Researcher: The target is an ArsR/SmtB family transcription factor from Nocardiopsis.

Target sequence: MDRTHLDERSDEAVSGRPSSPGAEPAYSPERADDIASLLKAAADPTRLRLLHAIATAPGGQAYVQDLVATLEVSQPTASHHLRKLLDAGLLERRREGKRSWYSLSTDRGSALRDLLGLSDTST

Starting binder sequence: SEEEIKEAMKLIEEIVEEVKSGKATWEDIKKKVRKFIRKNPGHDVGGAVAAVIAIVFMKALEEEEKKKKN

Computed backbone of the complex, before any changes:
């Protein structure tokens, strides 16, 4: 018994209800469409490169000009994709006068570590 | 690298299809992402993919908690 299936047992029996097939997703069908839309917003080679560049930037944030230089794409192209990611909620934006910088939604940092199975054990 | 980007795109598309079918569980998605990162250690694109998926599912979980609390 290497696995603990205790949570599976608590949801095992639904008395008399035909709507419980026994394997439920982590989200409702309504949420499935929202999740798919968010994932599709990230499903683009340039957007993935932007996300990577932002995630690896010092302090987890980058200016548009730094992203343009790093990815070697035009500024209109970078801005277009950053807008899509921002609208999807994958990025946060701050404005400093005429410049904008972007960061990942970092208040999700604990979920990221849990997802990856990564613990910061470097000491 | 372009190869890692192509693999990441494939992973995300697979996850999208599973989500749209209503079969995706958080644990299944975690397994796929961990497998991808293990194949591509020290990259980078794997981190970006993981961040996207974590953010998306945290948003979905927050929405579900609100929904249970009418």

All structures and binding outcomes here are computed, not measured.

Can you tell me whether D44P makes this a weaker binder?

Modeller: It is predicted to be about equivalent, so the starting design remains the current lead. Proline lies against target H52 just as aspartate does, suggesting that this loop position needs no negative charge.

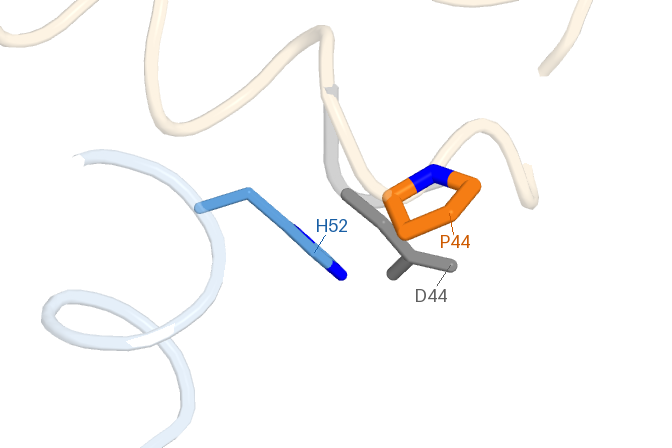
D44P beside target H52, with the old side chain gray, the new one orange and target residues blue. Dashes in these pictures mark polar contacts in a single prediction; a bond that most other predictions lack is treated as absent in the text.

Researcher: What would you anticipate for I5Q/W26I?

Modeller: A predicted decline. In the lead, binder I5 rests on target P45 and R49, and binder W26 on target L115. The variant cannot be placed reliably on the target. Both substitutions reduce nonpolar surface, and either could be responsible.

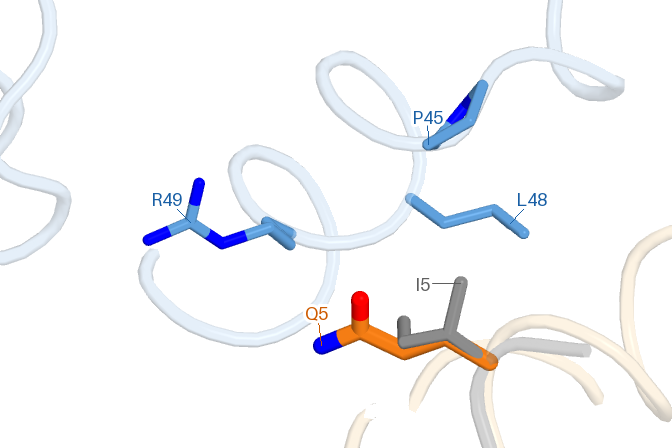
I5Q with target P45, L48 and R49.

Researcher: Is I5E/I37W deleterious?

Modeller: Yes, in the prediction. Glutamate in the first helix loses target P45 and only grazes R49, while tryptophan in the second keeps isoleucine's contact with target L116. The lost nonpolar contact is a plausible cause, though the substitutions aren't separated.

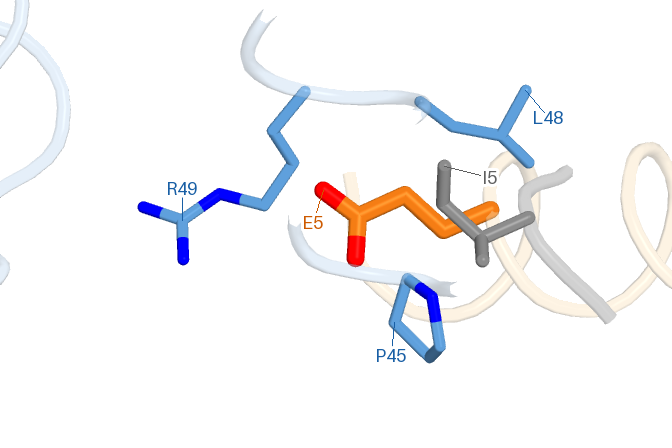
I5E with target P45, L48 and R49.

Researcher: Is K59N/L61K worse than the current lead?

Modeller: No, its predicted binding is equivalent, and the lead stays. These third-helix residues give up contact with target G89 and a faint touch on A26, respectively. Both contacts appear dispensable.

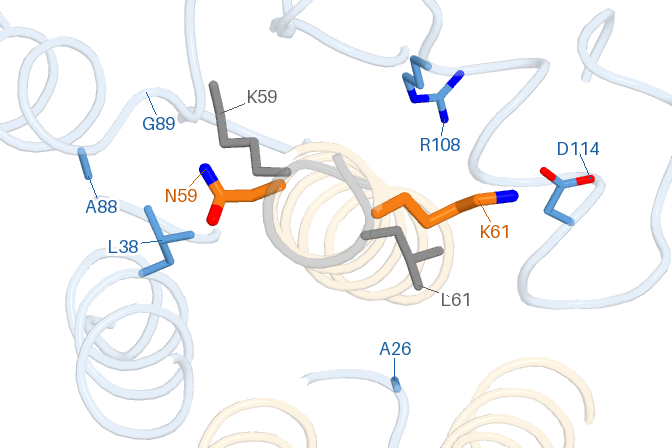
K59N/L61K with target A26, L38, A88, G89, R108 and D114.

Researcher: Does I15L bind less well?

Modeller: It is expected to bind about as well, and isn't kept. Both isomers merely brush target L39 from the first helix, so little changes chemically.

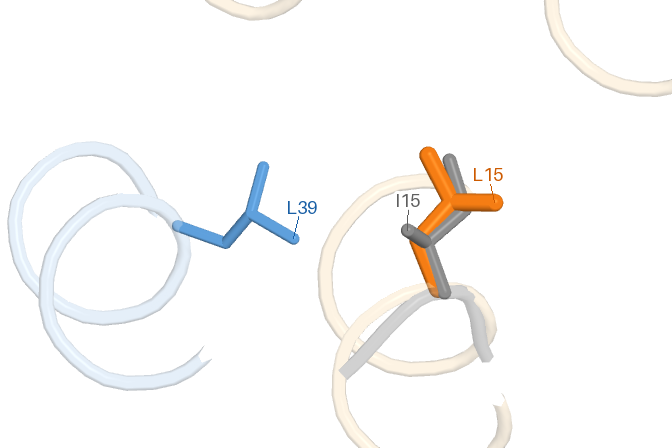
I15L beside target L39.

Researcher: Would V16F/R34L weaken the binder?

Modeller: Yes, it is predicted to be weaker. Phenylalanine keeps valine's contacts with target L39 and K40 and adds A36. In the second helix, leucine loses arginine's hydrogen bond to the target L115 backbone and its contact with L116. That loss may outweigh the gain, or the ring may fit poorly.

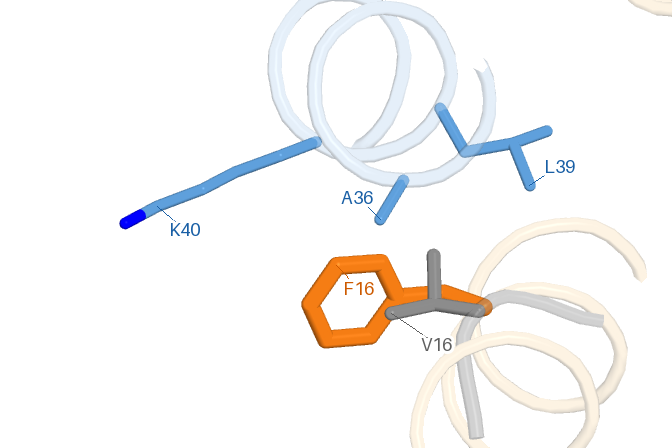
V16F with target A36, L39 and K40.

Researcher: What do you expect from A8L/K31M?

Modeller: A decline in predicted binding. Leucine in the first helix meets target L48, which alanine hardly reaches, and binder position 31 stays off the target. Meanwhile, binder A48 loses target L51 and binder V52 loses target A42. Added bulk might displace the third helix, but similar losses accompany the harmless I15L, so the cause is unclear.

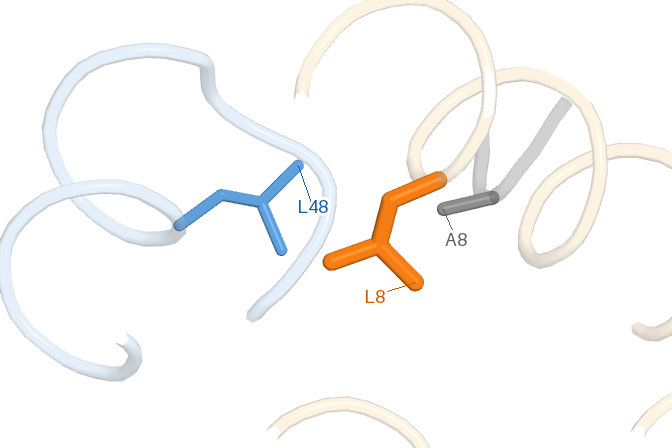
A8L beside target L48.

Researcher: Is E64Q deleterious?

Modeller: No, it is modelled as neutral, leaving the lead unchanged. Glutamate, late in the third helix, contacts target Y27 and R31 and hydrogen-bonds to S28. Glutamine only skims target A26 and R31. Those hydrogen bonds seem to add little, perhaps because water competes for them.

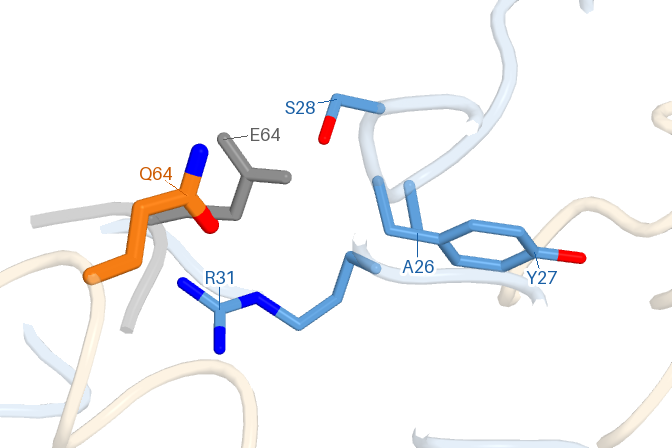
E64Q with target A26, Y27, S28 and R31.

Researcher: Is W26R/D44T worse than the current lead?

Modeller: No, it is predicted to be better and becomes the current lead. Arginine trades tryptophan's contact with target L115 for a light touch on A26 and Y27, and threonine just reaches target H52. Elsewhere, binder I15, V16 and V33 gain contacts with target L39, A36 and L115, respectively. The helices may settle better, but neither substitution's own contacts explain the gain.

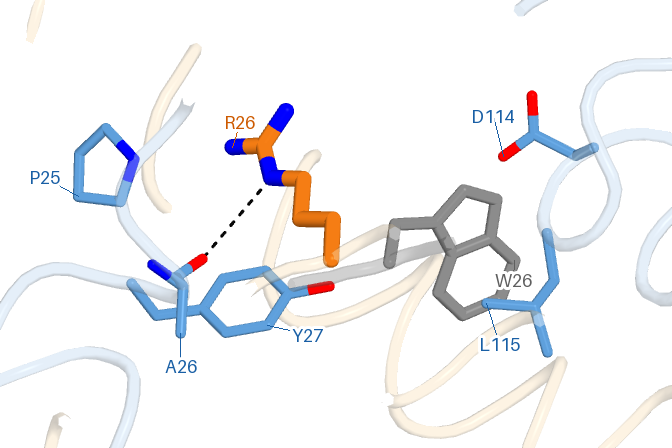
W26R with target P25, A26, Y27, D114 and L115.

Researcher: Does V52N bind less well than this lead?

Modeller: Yes, far less well by prediction. Valine in the third helix sits against target L51 and L90. Asparagine keeps both and adds A42, but these are all nonpolar side chains. Its amide probably sheds water without finding hydrogen-bond partners in return.

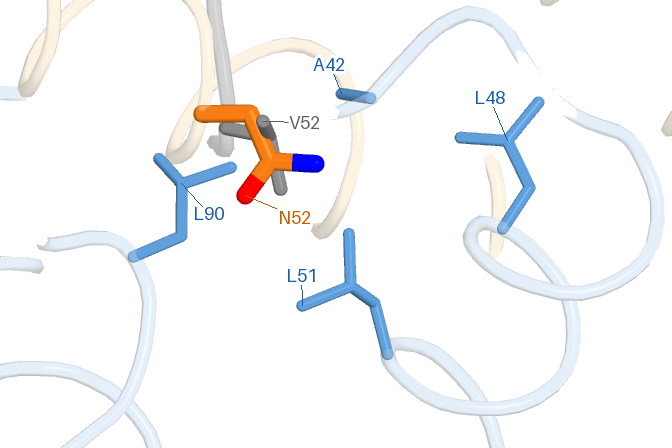
V52N with target A42, L48, L51 and L90.

Researcher: Does H43Q/A48E make it a weaker binder?

Modeller: Yes, the prediction is weaker. Binder loop residue 43 loses its backbone hydrogen bond to target H52. Glutamate leaves H52 for target L51 and A55 and forms a salt bridge with R108, while binder G42 loses its backbone bond to that arginine. The salt bridge may not repay the loosened loop.

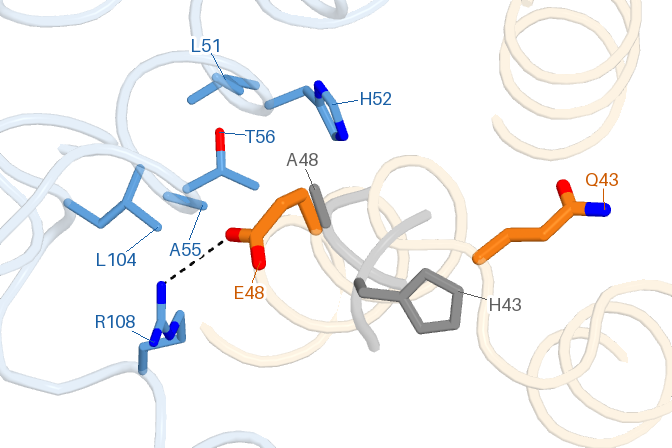
H43Q/A48E with target L51, H52, A55, T56, L104 and R108.

Researcher: What would you anticipate for A48V/F57Y?

Modeller: A predicted decline. Valine keeps target H52 and adds L51. Tyrosine, further along the third helix, retains target Y27 but loses phenylalanine's contacts with I35 and L115. Its hydroxyl may suit that nonpolar patch poorly, though valine could also contribute.

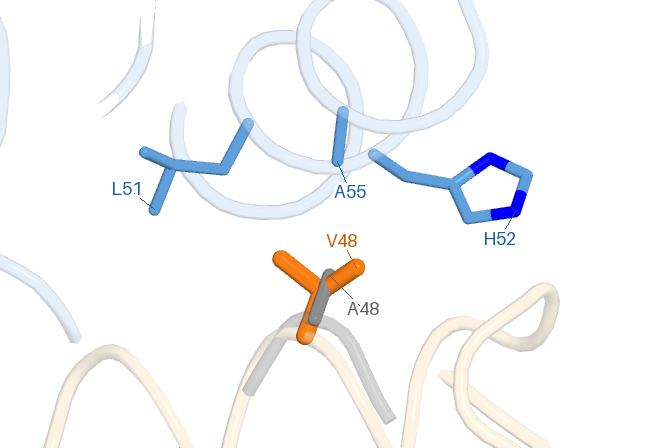
A48V with target L51, H52 and A55.

Researcher: Is A24G/R26V/K59R/L61F deleterious?

Modeller: Yes, it is computed to be. Glycine remains marginal to the interface, valine rests on target Y27, arginine keeps target G89, and phenylalanine loses leucine's faint contacts. Binder V49, I55 and F57 lose target L48, L104 and L115, respectively. The third helix may sit less snugly, but no single substitution can be blamed.

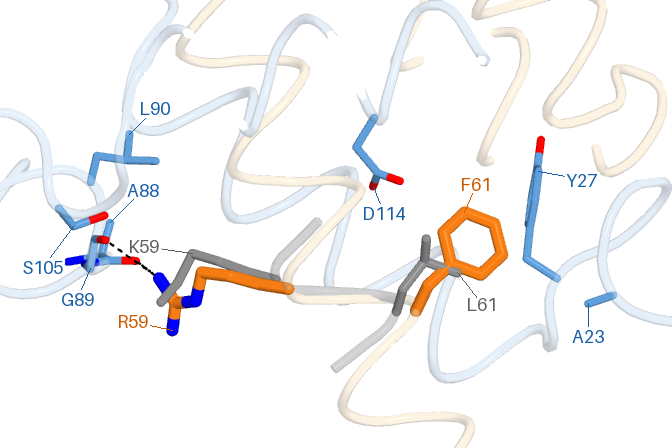
K59R/L61F with target A23, Y27, A88, G89, L90, S105 and D114.

Researcher: Is V45L worse than the current lead?

Modeller: No, its predicted binding is better, and it takes over as lead. At the start of the third helix, valine contacts only target H52. Leucine also reaches target L48 and R49, and its backbone hydrogen-bonds to H52. The longer nonpolar side chain probably fills space that valine leaves open.

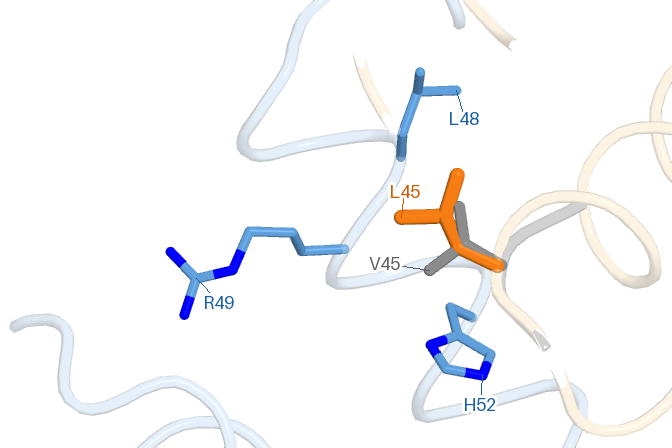
V45L with target L48, R49 and H52.

Researcher: Does K23S/K67H bind less well?

Modeller: It is expected to bind about equally, so the lead stands. Binder loop position 23 has no lasting target contact either way. Histidine near the binder's end removes a positive charge close to target R31, with no evident benefit.

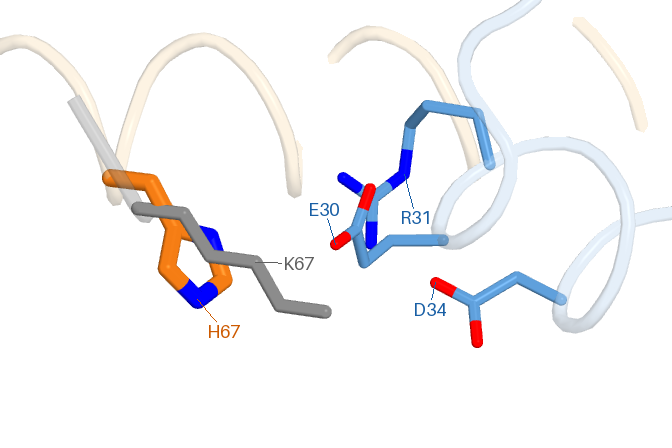
K67H with target E30, R31 and D34.

Researcher: Would I5V/A48I/V52I/M58R weaken the binder?

Modeller: It is predicted to strengthen it, and becomes the current lead. Valine preserves the contacts with target P45 and R49. Binder I48 extends beyond target H52 to A55, T56 and R108, while binder I52 keeps target L51 and exchanges L90 for L104. Arginine, also in the third helix, retains methionine's contacts with target T106 and A111, hydrogen-bonds to S110 and forms a salt bridge with D114. Fuller packing and charge pairing could both help, but they share the credit.

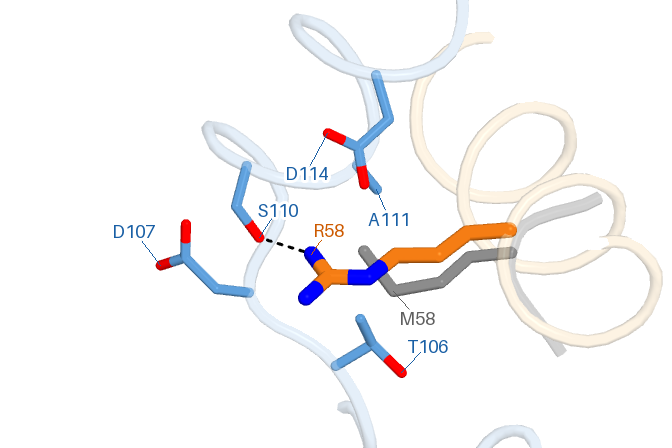
M58R with target T106, D107, S110, A111 and D114.

Researcher: What do you expect from M9S/T44I/I52D/I55M?

Modeller: A large predicted decline. Serine replaces methionine's broad contact with target A43, D44, P45 and L48 with a hydrogen bond to the A43 backbone. Binder I44 meets target H52 and T56, and binder M55 leaves target T106 for L90, D107 and R108. Aspartate pairs with target R108 but loses L51 and L104. As with V52N, polarity at binder position 52 is a likely cost, though the other substitutions may contribute.

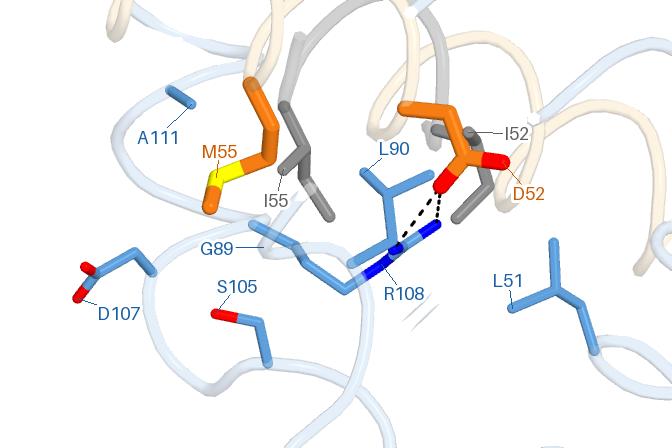
I52D/I55M with target L51, G89, L90, S105, D107, R108 and A111.

Researcher: Is K20R/R26K/A50R/A54D deleterious?

Modeller: Yes, predicted binding falls and the binder shifts position. Binder R20 remains a positive charge near target K40, binder K26 loosens from target Y27, and binder R50 reaches target L115. Aspartate loses all of alanine's contacts with target A111, L112 and L115. A charge facing that nonpolar surface could explain the shift, although it isn't tested alone.

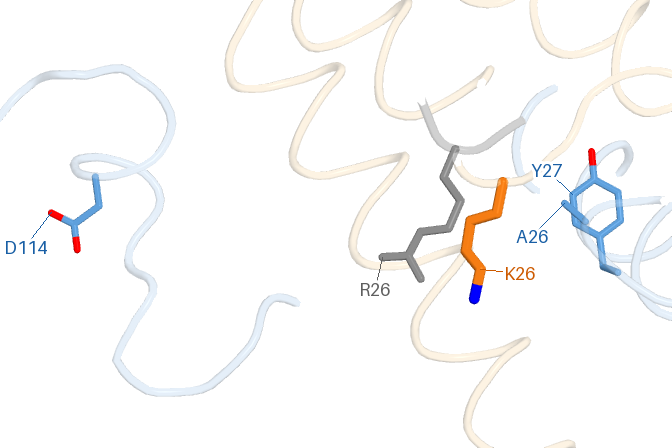
R26K with target A26, Y27 and D114.

Researcher: Is R26E/L45K/I55L/K67L worse than the current lead?

Modeller: Yes, it is predicted to be far worse, with the binder displaced. Binder E26 scarcely reaches target Y27, binder L55 keeps target T106 but loses A111, and binder L67 gives up a salt bridge with target E30. Lysine at binder position 45 loses target R49 and H52, and the neighbouring loop's backbone hydrogen bonds disappear. Given the gain from V45L, a positive charge beside target R49 is a reasonable suspect, but not a proven one.

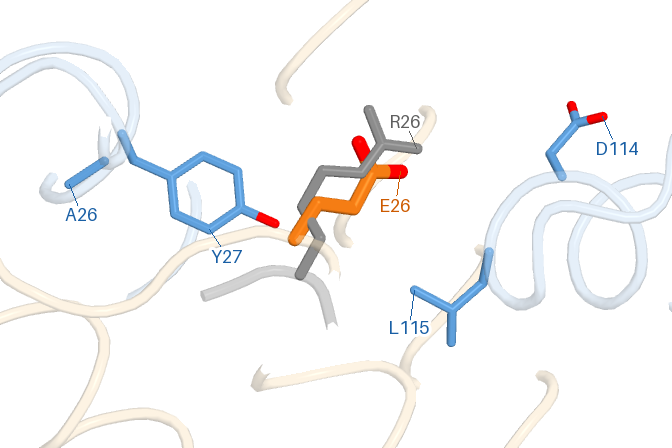
R26E with target A26, Y27, D114 and L115.

Researcher: Which design is best overall?

Modeller: The one carrying I5V/W26R/D44T/V45L/A48I/V52I/M58R. It is predicted to bind far better than the start, with a confidently modelled interface.

Final binder sequence: SEEEVKEAMKLIEEIVEEVKSGKATREDIKKKVRKFIRKNPGHTLGGIVAAIIAIVFRKALEEEEKKKKN

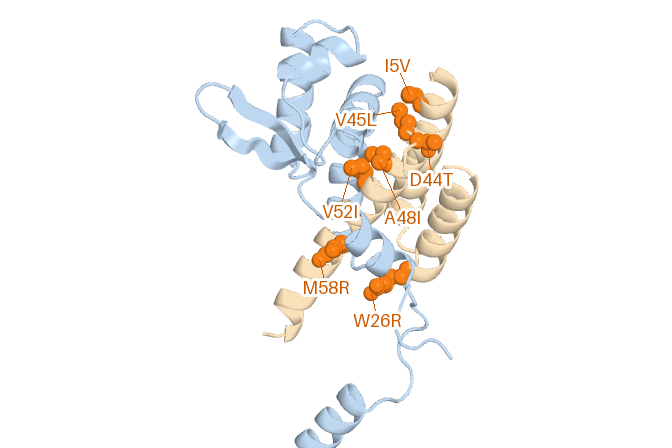
The final complex, with the target pale blue, the binder pale orange and side chains that differ from the start as orange spheres.

Researcher: What does this target want from a binder?

Modeller: The predictions favor a largely nonpolar face. On the binder's first helix, V5, M9, I12 and V16 cover the target from A36 to R49. On the third, the clearest preferences are leucine at 45, against target R49 and H52, and a branched nonpolar residue at 52, against target L51. The best design also has I48 by target H52 and A55, a small A54 against target A111, L112 and L115, and F57 between target Y27, I35 and L115.

Polar contacts accompany that face: binder R58 pairs with target D114, binder R34 bonds to the target backbone, and the backbone of binder G42 and H43 holds target R108 and H52. Their individual worth is less certain. Binder positions 23, 59, 61, 64 and 67 each tolerate at least one substitution.

Above all, the predictions disfavor a polar residue at binder position 52. Charges at 5, 45, 48 and 54 also look unfavorable, though they appear only in combined variants. An extra contact or salt bridge is no assurance of better predicted binding when it comes at the expense of the nonpolar fit.